Side-chain swaps in a minibinder against a putative thiol peroxidase

A methionine on one of the target's strands, next to a phenylalanine, marked the site where an 88-residue helical minibinder was modelled on a putative thiol peroxidase from Gammaproteobacteria. Every structure here was computed, as was each verdict on whether a swap strengthened, weakened or preserved binding; nothing was measured.

Target sequence: MKFNRTAIANLSDLFKSSKNKLKLTKHNALFLMSALAISSTVEAAQFSTTSDNAPTGSNQTLTMFQDTTFNLVGESLSVGDKLPSVALMSNTNQAYDTSAENKNVRIFSVLASVDTPVCDQQIQDLSKFVESNKQLLADIDFVGLSADTTFALDRFKKEKNLSDNLLLLSDAKDHAFGFKTGTQISELGLLTRTTFVVDKNNTIVYLQRVPELTTIPDLEKAVEVAKKHI

Starting binder sequence: SQEARYRRAVSLANAALDELERDPNDEQAQEAFRELFNAFVDKGEDMSPESRRQAKEAAKRFNRLVSPENFRRYVDPRDFLRMFRAPN

The predicted pose of the binder on its target:
């Protein structure tokens, strides 16, 4: 934590029409900072899944708690389009091209950040599903993707004991996946929650972008569609 | 009391936001908000439900008042999302 006594002492001057409208004494600043303590669980309440769906790309919006609006940026995609080519790195620093030819149908679970409660639930549910349904791995690849760094993804994988059969990819280097798929949230620099199902010809056969950021995409529906395209 | 300090910090955050309504590019008000926001993130679980709710509303207000570029400059988006991890 970085505190500047001059900045804190000046907070009271923010009530005035000058630049120094807030002023805190050293006593108030020290008291405010020293009184703080960290306690409680980081576990969040169970977040709902949704069947709701909205487009990707520039000029699209999403909400959080239905009262905060964010803007999407990037290319708009639809069912029937090819998944754009993006060179990404896994949590183990292995290169992966999103449009490379593949023997398997692919499910991409796009996340805002593994360090947030909704994504924590989303990716753990996906990992648990994969471990409970290993027979699907012959025909379906499962991919988690976020704007977190490769190091953050690797740390999270280890901390949560995520499945080794779930590929984790980072868009942190240049945000190219977010811009090419229209999943980049302008205000946050993170990706909106989206599911792509991509067939063996690199064609998008299912696309769900949640309109409300506190909801989770419908994994069961995505898997149902993926099975039809094996 | 410790809770009275949290209520005062919320009041100061709202004062910074009142200045940003007048001038969204006031750098001192933006920096003051950053310092208070970071304190709320660090200590949010110790705050009463009402003080925590008011801190969340202050953060939403900051998002509405400043450009996306300035929002990201002064507020870590992961910390912002963590403030909203529960719906109430």
């Amino acid at each position: 934590m970085k505190f500047n006594r001059t900045a804190i002492a000046n907070l009271s001057d923010l009530f005035k029409s000058s630049k120094n409208k807030l002023k805190l004494t050293k006593h108030n600043a020290l008291f405010l900072m020293s009184a703080l303590a960290i306690s409680s669980t980081v576990e969040a309440a169970q977040f709902s899944t949704t069947s709701d769906n909205a487009p990707t790309g520039s000029n699209q919006t999403l909400t959080m708690f239905q009262d905060t609006t964010f803007n999407l940026v990037g290319e708009s995609l639809s069912v029937g389009d090819k998944l754009p080519s993006v060179a990404l790195m896994s949590n183990t620093n292995q290169a992966y091209d999103t449009s490379a030819e593949n023997k398997n149908v692919r499910i991409f679970s796009v996340l805002a950040s593994v360090d947030t409660p909704v994504c924590d639930q989303q990716i753990q549910d996906l990992s648990k599903f994969v471990e409970s349904n290993k027979q699907l791995l012959a025909d379906i690849d499962f991919v988690g993707l976020s704007a977190d760094t490769t190091f953050a993804l690797d740390r999270f994988k280890k901390e949560k004991n995520l499945s080794d059969n779930l590929l984790l990819l980072s868009d942190a280097k240049d945000h190219a996946f977010g811009f090419k798929t229209g999943t980049q949230i302008s205000e946050l620099g993170l990706l909106t929650r989206t599911t792509f199902v991509v067939d063996k010809n690199n064609t998008i056969v299912y696309l769900q972008r949640v309109p409300e950021l506190t909801t989770i995409p419908d994994l069961e529906k995505a898997v149902e569609v993926a099975k039809k395209h094996i | 009391s410790q809770e009275a300090r949290y209520r005062r910090a919320v009041s100061l955050a709202n004062a910074a936001l009142d200045e940003l309504e007048r001038d969204p590019n006031d750098e001192q008000a933006q920096e003051a908000f950053r310092e208070l926001f970071n304190a709320f993130v660090d200590k949010g679980e110790d705050m009463s439900p009402e003080s925590r709710r008011q801190a969340k509303e202050a953060a939403k207000r900051f998002n509405r008042l400043v450009s996306p570029e300035n929002f990201r400059r002064y507020v870590d988006p992961r910390d912002f999302l963590r403030m909203f991890r529960a719906p109430n």

That methionine, target Met64, lay against Phe80, Leu81 and Phe84 of the binder's helix 5. Binder helix 4 met the target loop from Ser186 to Leu188, helix 3 faced target Asp67, and helices 1 and 2 touched target Leu11. Each variant was made from the incumbent, meaning the best design up to that point, and was compared with it.

Variant 1. With Glu19 to Asp and Phe80 to Tyr, the binder's predicted affinity for the target decreased. Glu19, in helix 1, had no steady partner on the target, whereas Phe80, in helix 5, rested on target Met64 and Phe70. The variant could not be placed reliably. A hydroxyl may have been unwelcome among those nonpolar side chains, but the two swaps were not separated, and neither was kept.

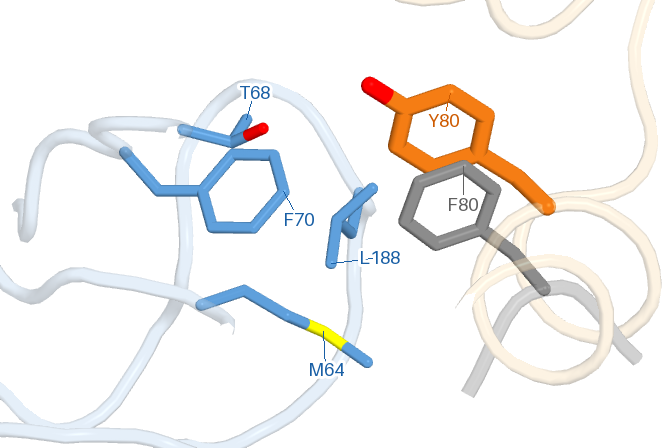
Binder Phe80 to Tyr beside target Met64 and Phe70, with the old side chain in gray, the new one in orange and the target's residues in blue. Here and below, any dashes link polar atoms that lie close in one sampled model; a bond that most other predictions lack is treated as absent in the text.

Variant 2. The Arg8 to Ile and Arg22 to Glu variant of the binder lost predicted affinity. Neither of these helix 1 arginines had touched the target consistently, and the variant's binding mode was uncertain, so the contacts did not explain the loss. The starting design remained the incumbent.

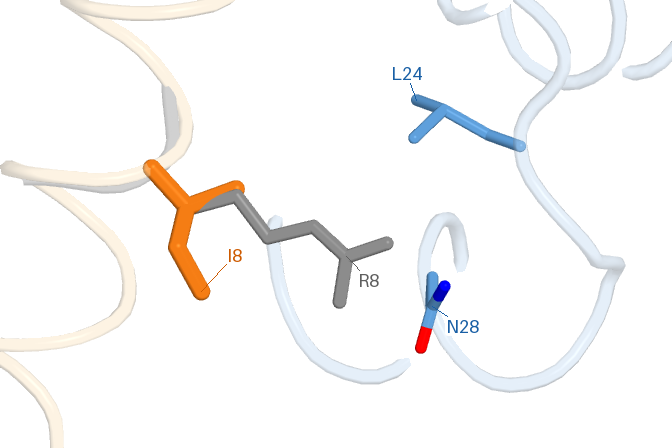
Binder Arg8 to Ile, laid onto the earlier design's pose, with target Leu24 and Asn28.

Variant 3. Applied to the incumbent, Arg72 to Glu strongly disfavored binding in the model. From helix 4, the arginine had hydrogen-bonded to the backbone of target Ser186 and lain along Glu187 and Leu188. No dependable complex emerged with glutamate, which is shorter, cannot donate that hydrogen bond and would bring a negative charge toward target Glu187. Any of these differences could have contributed, and Arg72 stayed.

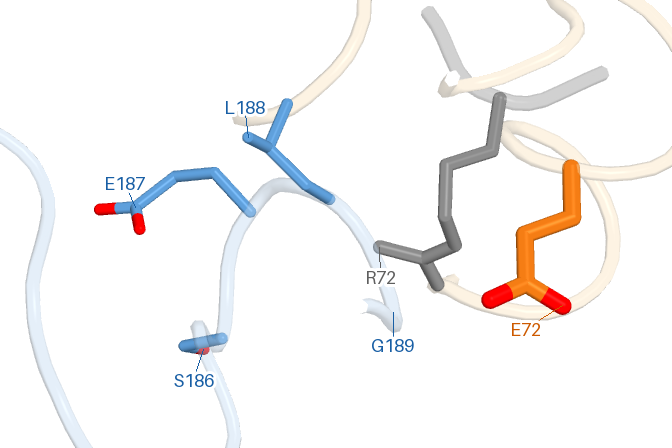
Binder Arg72 to Glu with target Ser186, Glu187, Leu188 and Gly189.

Variant 4. Relative to the incumbent, Arg5 to His with Ala29 to Thr was predicted to bind worse. Arg5 in helix 1 and Ala29 in helix 2 had both lacked lasting contact with the target, and the variant found no convincing position on it. The cause was therefore unclear, and both swaps were dropped.

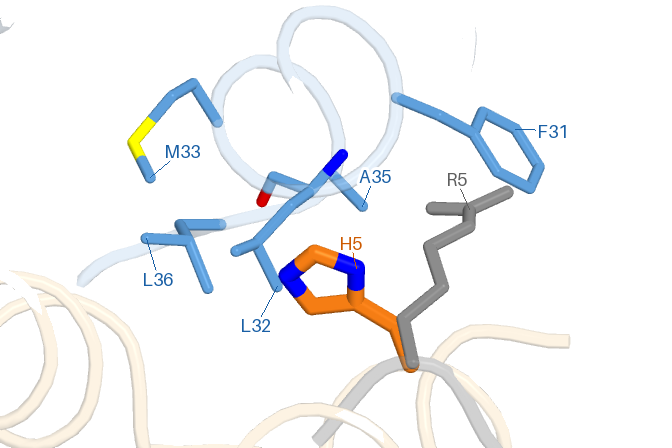
Binder Arg5 to His, superimposed on the earlier design's pose, with target Phe31, Leu32, Met33 and Leu36.

Variant 5. Ala16 to Leu and Pro68 to Asp, when placed in the incumbent, shifted computed binding sharply for the worse. Ala16 in helix 1 had made no regular contact, while Pro68 in helix 4 had leaned on target Glu187. The variant gave no trustworthy pose. An aspartate might have repelled that glutamate, or the helix might have needed proline's rigidity, although the bulkier leucine could also have been responsible. Neither swap was carried forward.

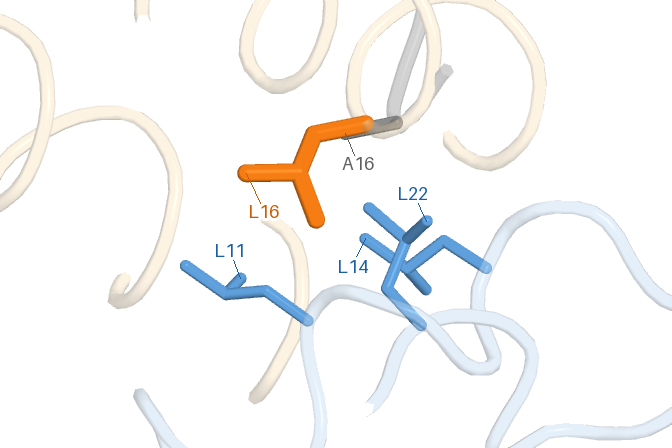
Binder Ala16 to Leu, laid onto the earlier design's pose, with target Leu11, Leu14 and Leu22.

Variant 6. The Glu35 to Val and Ala39 to Gly variant was predicted to bind the target far better. Neither helix 2 position had held a steady contact before. Now Val35 sat against target Leu11 and Ser12, and Gly39 grazed Phe15. Elsewhere, binder Ala9 reached target Leu14, and binder Gln28 reached target Phe3 and Ile8. Trading a charge for a nonpolar side chain plausibly suited the target's largely hydrophobic N-terminal helix, though neither swap was tested alone. This variant became the incumbent.

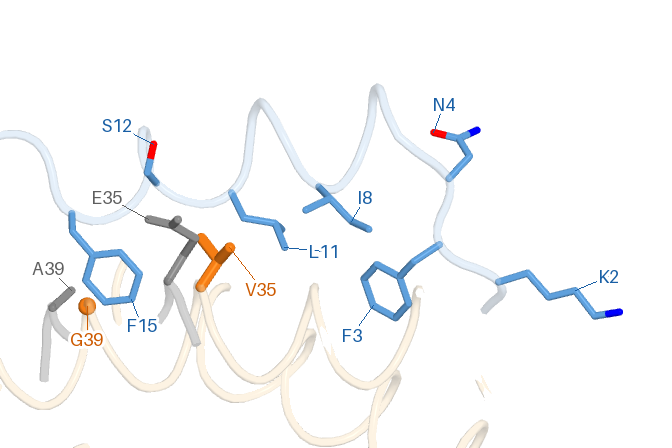
Binder Glu35 to Val and Ala39 to Gly with target Phe3, Ile8, Leu11, Ser12 and Phe15.

Variant 7. With Gln28 to Glu and Pro77 to Phe, modelled affinity for the target fell steeply. Gln28 in helix 2 had lain against target Phe3 and Ile8, and Pro77 in helix 5 against target Leu188 and Leu190. The new side chains could not be located with confidence. A charge beside the first nonpolar patch, a large ring crowding the second, or both may have caused the fall. The incumbent stood.

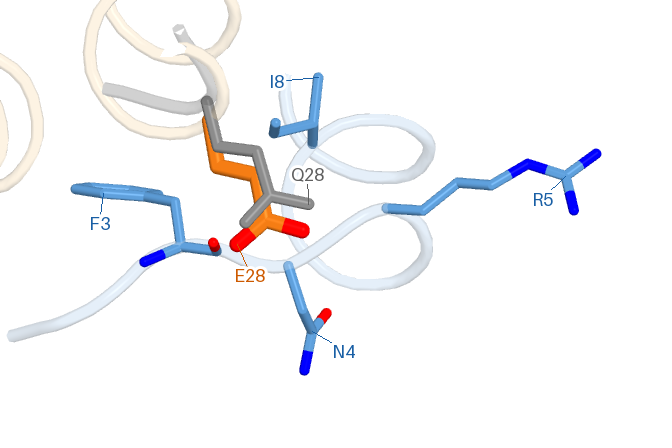
Binder Gln28 to Glu, overlaid on the earlier design's pose, with target Phe3, Asn4, Arg5 and Ile8.

Variant 8. The Arg85 to Phe variant of the binder gained a great deal of predicted affinity. In helix 5, the arginine had touched only target Pro117. Phenylalanine kept that contact and also met target Phe47, Met64, Phe65, Val118 and Thr214. This mostly hydrophobic pocket apparently suited an aromatic ring much better than a flexible, charged side chain. Binder Arg72 lost its contact with target Leu188, seemingly at little cost by comparison, and Phe85 joined the incumbent.

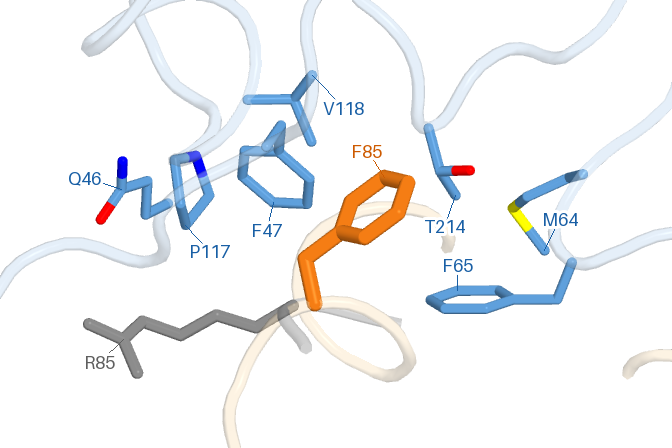
Binder Arg85 to Phe with target Phe47, Met64, Phe65, Pro117, Val118 and Thr214.

Variant 9. Relative to the incumbent, Arg5 to Pro was expected to bind about the same. By this stage binder Arg5 rested on target Leu14, and proline did likewise, while binder Gln2 picked up a contact with target Ser17. Proline often disrupts a helix, but it was probably tolerated this close to the start of helix 1. The swap was not adopted.

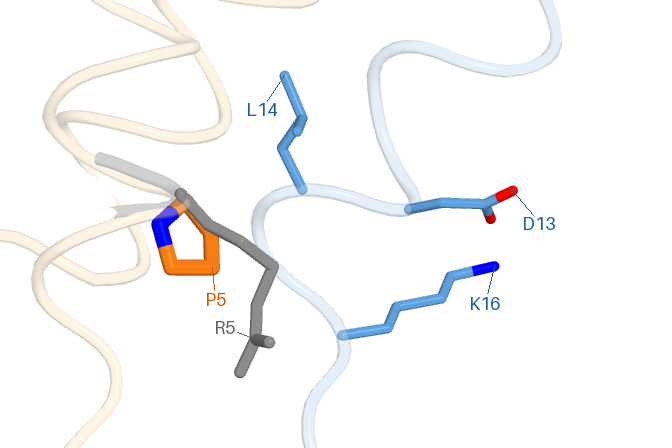
Binder Arg5 to Pro with target Asp13, Leu14 and Lys16.

Variant 10. Asn63 to Leu and Phe84 to Gln, when placed in the incumbent, shifted predicted binding favorably. Asn63 in helix 3 had hydrogen-bonded to the backbone of target Thr69 and touched Phe70. Leucine gave up the bond but lay against both Phe70 and Glu187. In helix 5, Gln84 contacted target Met64 as the phenylalanine had, and binder Arg72 regained target Leu188. Added nonpolar packing may have outweighed the lost hydrogen bond, but each swap's share was unknown. Both were carried forward.

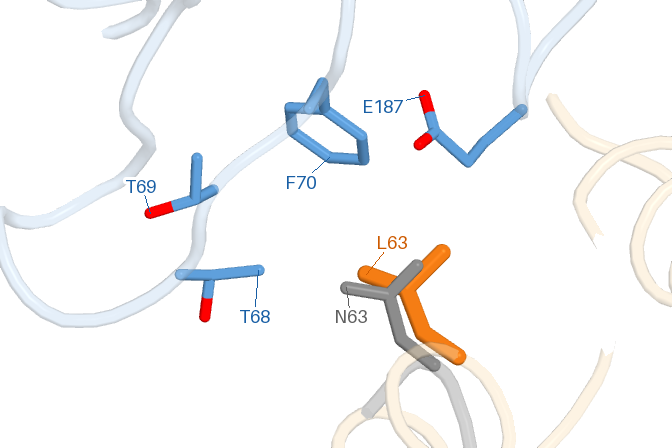
Binder Asn63 to Leu with target Thr68, Thr69, Phe70 and Glu187.

Variant 11. The Arg82 to Lys variant's computed affinity for the target was maintained. The helix 5 arginine had donated a hydrogen bond to the backbone of target Asp115, whereas lysine simply lay against that residue. The bond thus seemed dispensable, at least while a long, positive side chain remained near the aspartate. The incumbent kept Arg82.

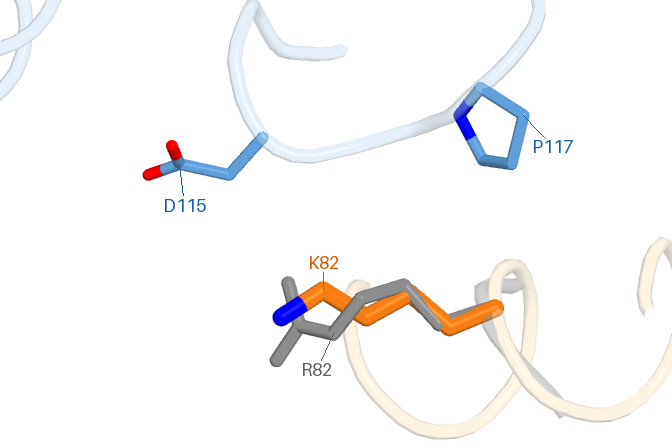
Binder Arg82 to Lys with target Asp115 and Pro117.

Variant 12. The Arg5 to Asn and Asn25 to Asp variant of the binder kept its predicted affinity. Asn5 took over the contact with target Leu14, and binder position 25, in a loop, had no steady partner before or after. As with proline, the Leu14 contact appeared to ask little of the side chain at position 5. Neither swap was retained.

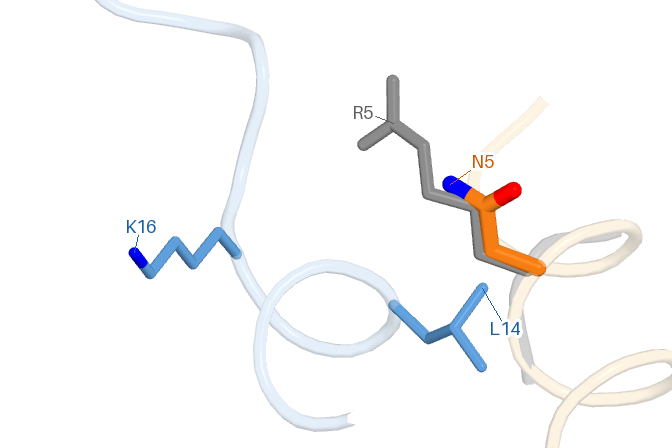
Binder Arg5 to Asn with target Leu14 and Lys16.

Variant 13. Applied to the incumbent, Gly39 to Ile was binding-neutral in the model. Glycine had only brushed target Phe15 from helix 2, and isoleucine packed against it. Binder Arg5, Leu12 and Gln28 gained contacts with target Phe15, Leu11 and Asn4 respectively, but binder Gln2, Arg5 and Arg8 let go of target Leu14. Gains and losses may have cancelled, and position 39 evidently did not have to be small. Gly39 stayed.

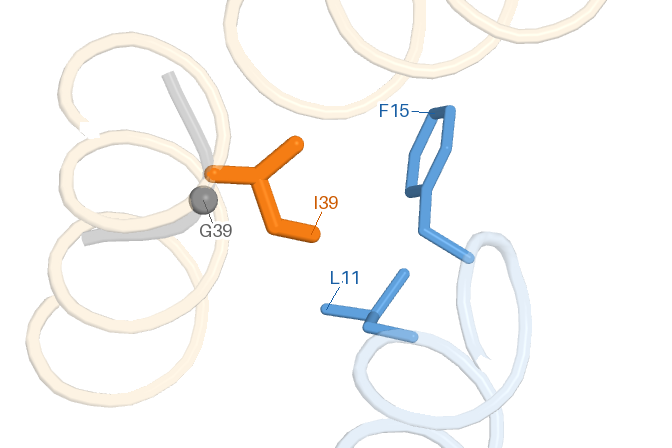
Binder Gly39 to Ile with target Leu11 and Phe15.

Variant 14. Relative to the incumbent, Glu19 to Ala with Ala32 to Leu was predicted to bind about equally well. Glu19 in helix 1 had by now come to rest on target Met1 and hydrogen-bond to its backbone, while alanine scarcely reached it. In helix 2, Leu32 kept the contact with target Phe3 and exchanged Ile8 for Leu11. Binder Gln2 gained a hydrogen bond to the backbone of target Lys16, but binder Ala15, Gln28 and Val35 parted from target Phe3, Ile8 and Ser12 respectively. The interface seemed to rearrange without net benefit, and the incumbent was unchanged.

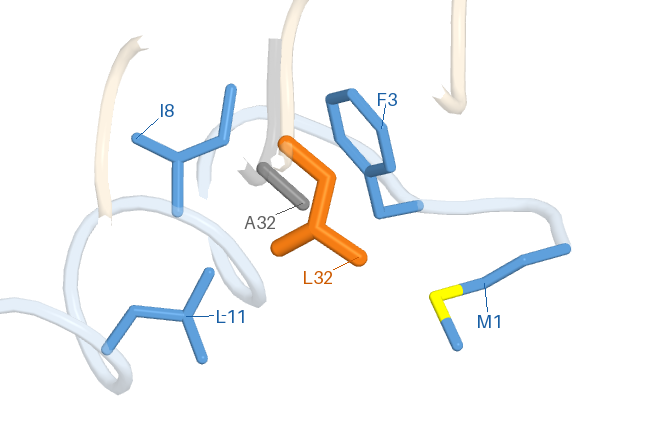
Binder Ala32 to Leu with target Met1, Phe3, Ile8 and Leu11.

Variant 15. Phe80 to Asn, when placed in the incumbent, gave a large unfavorable shift in predicted binding. The helix 5 ring had covered target Met64 and Phe70, and without it the binder could not be positioned reliably. A short, polar amide was presumably a poor match for that hydrophobic surface. The loss in variant 1, which included tyrosine here, was also consistent with a preference for a wholly nonpolar ring. Phe80 was kept.

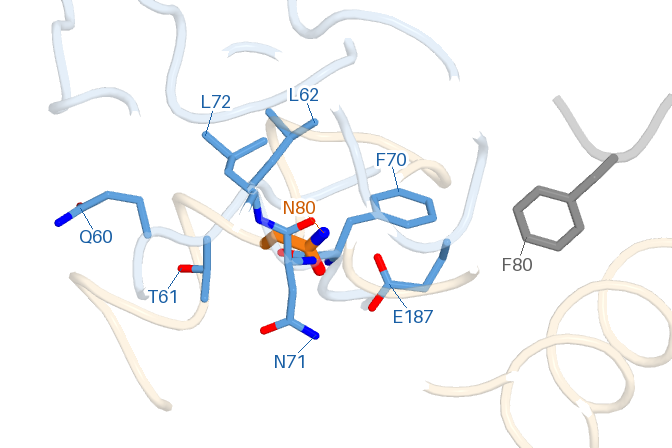
Binder Phe80 to Asn, laid onto the earlier design's pose, with target Leu62, Phe70, Leu72 and Glu187.

The best design overall was variant 10, which was predicted to bind far better than the start. It carried Glu35 to Val, Ala39 to Gly, Asn63 to Leu, Phe84 to Gln and Arg85 to Phe.

Final binder sequence: SQEARYRRAVSLANAALDELERDPNDEQAQEAFRVLFNGFVDKGEDMSPESRRQAKEAAKRFLRLVSPENFRRYVDPRDFLRMQFAPN

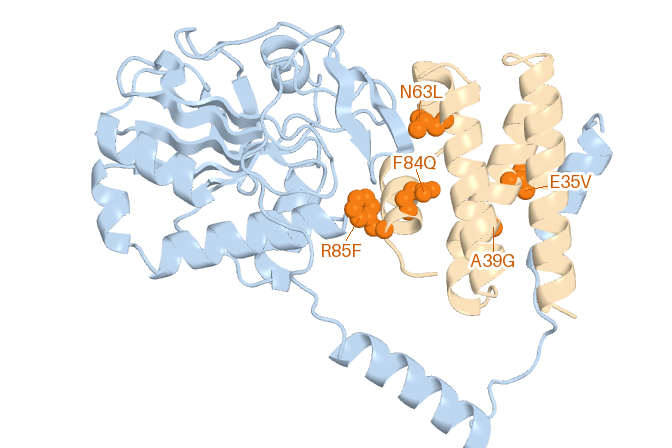
The whole final complex, with the target in pale blue, the binder in pale orange and the side chains that differ from the start as orange spheres.

Above all, the predictions favored nonpolar aromatic rings on binder helix 5: Phe80 against target Met64 and Phe70, and Phe85 in the pocket around target Phe47, Phe65 and Pro117. They also favored arginine at binder position 72, hydrogen-bonded to the target's backbone beside Glu187. On the weaker evidence of paired swaps, they favored aliphatic side chains at binder position 35, facing target Leu11, and at 63, facing target Phe70, along with keeping the prolines at 68 and 77. Binder positions 39 and 82 tolerated the alternatives tried, as did 5, 19 and 32 in the later incumbents. The changes to avoid, by these predictions, were a polar side chain at position 80, a charged one in the pocket at 85, and acidic residues facing target Glu187.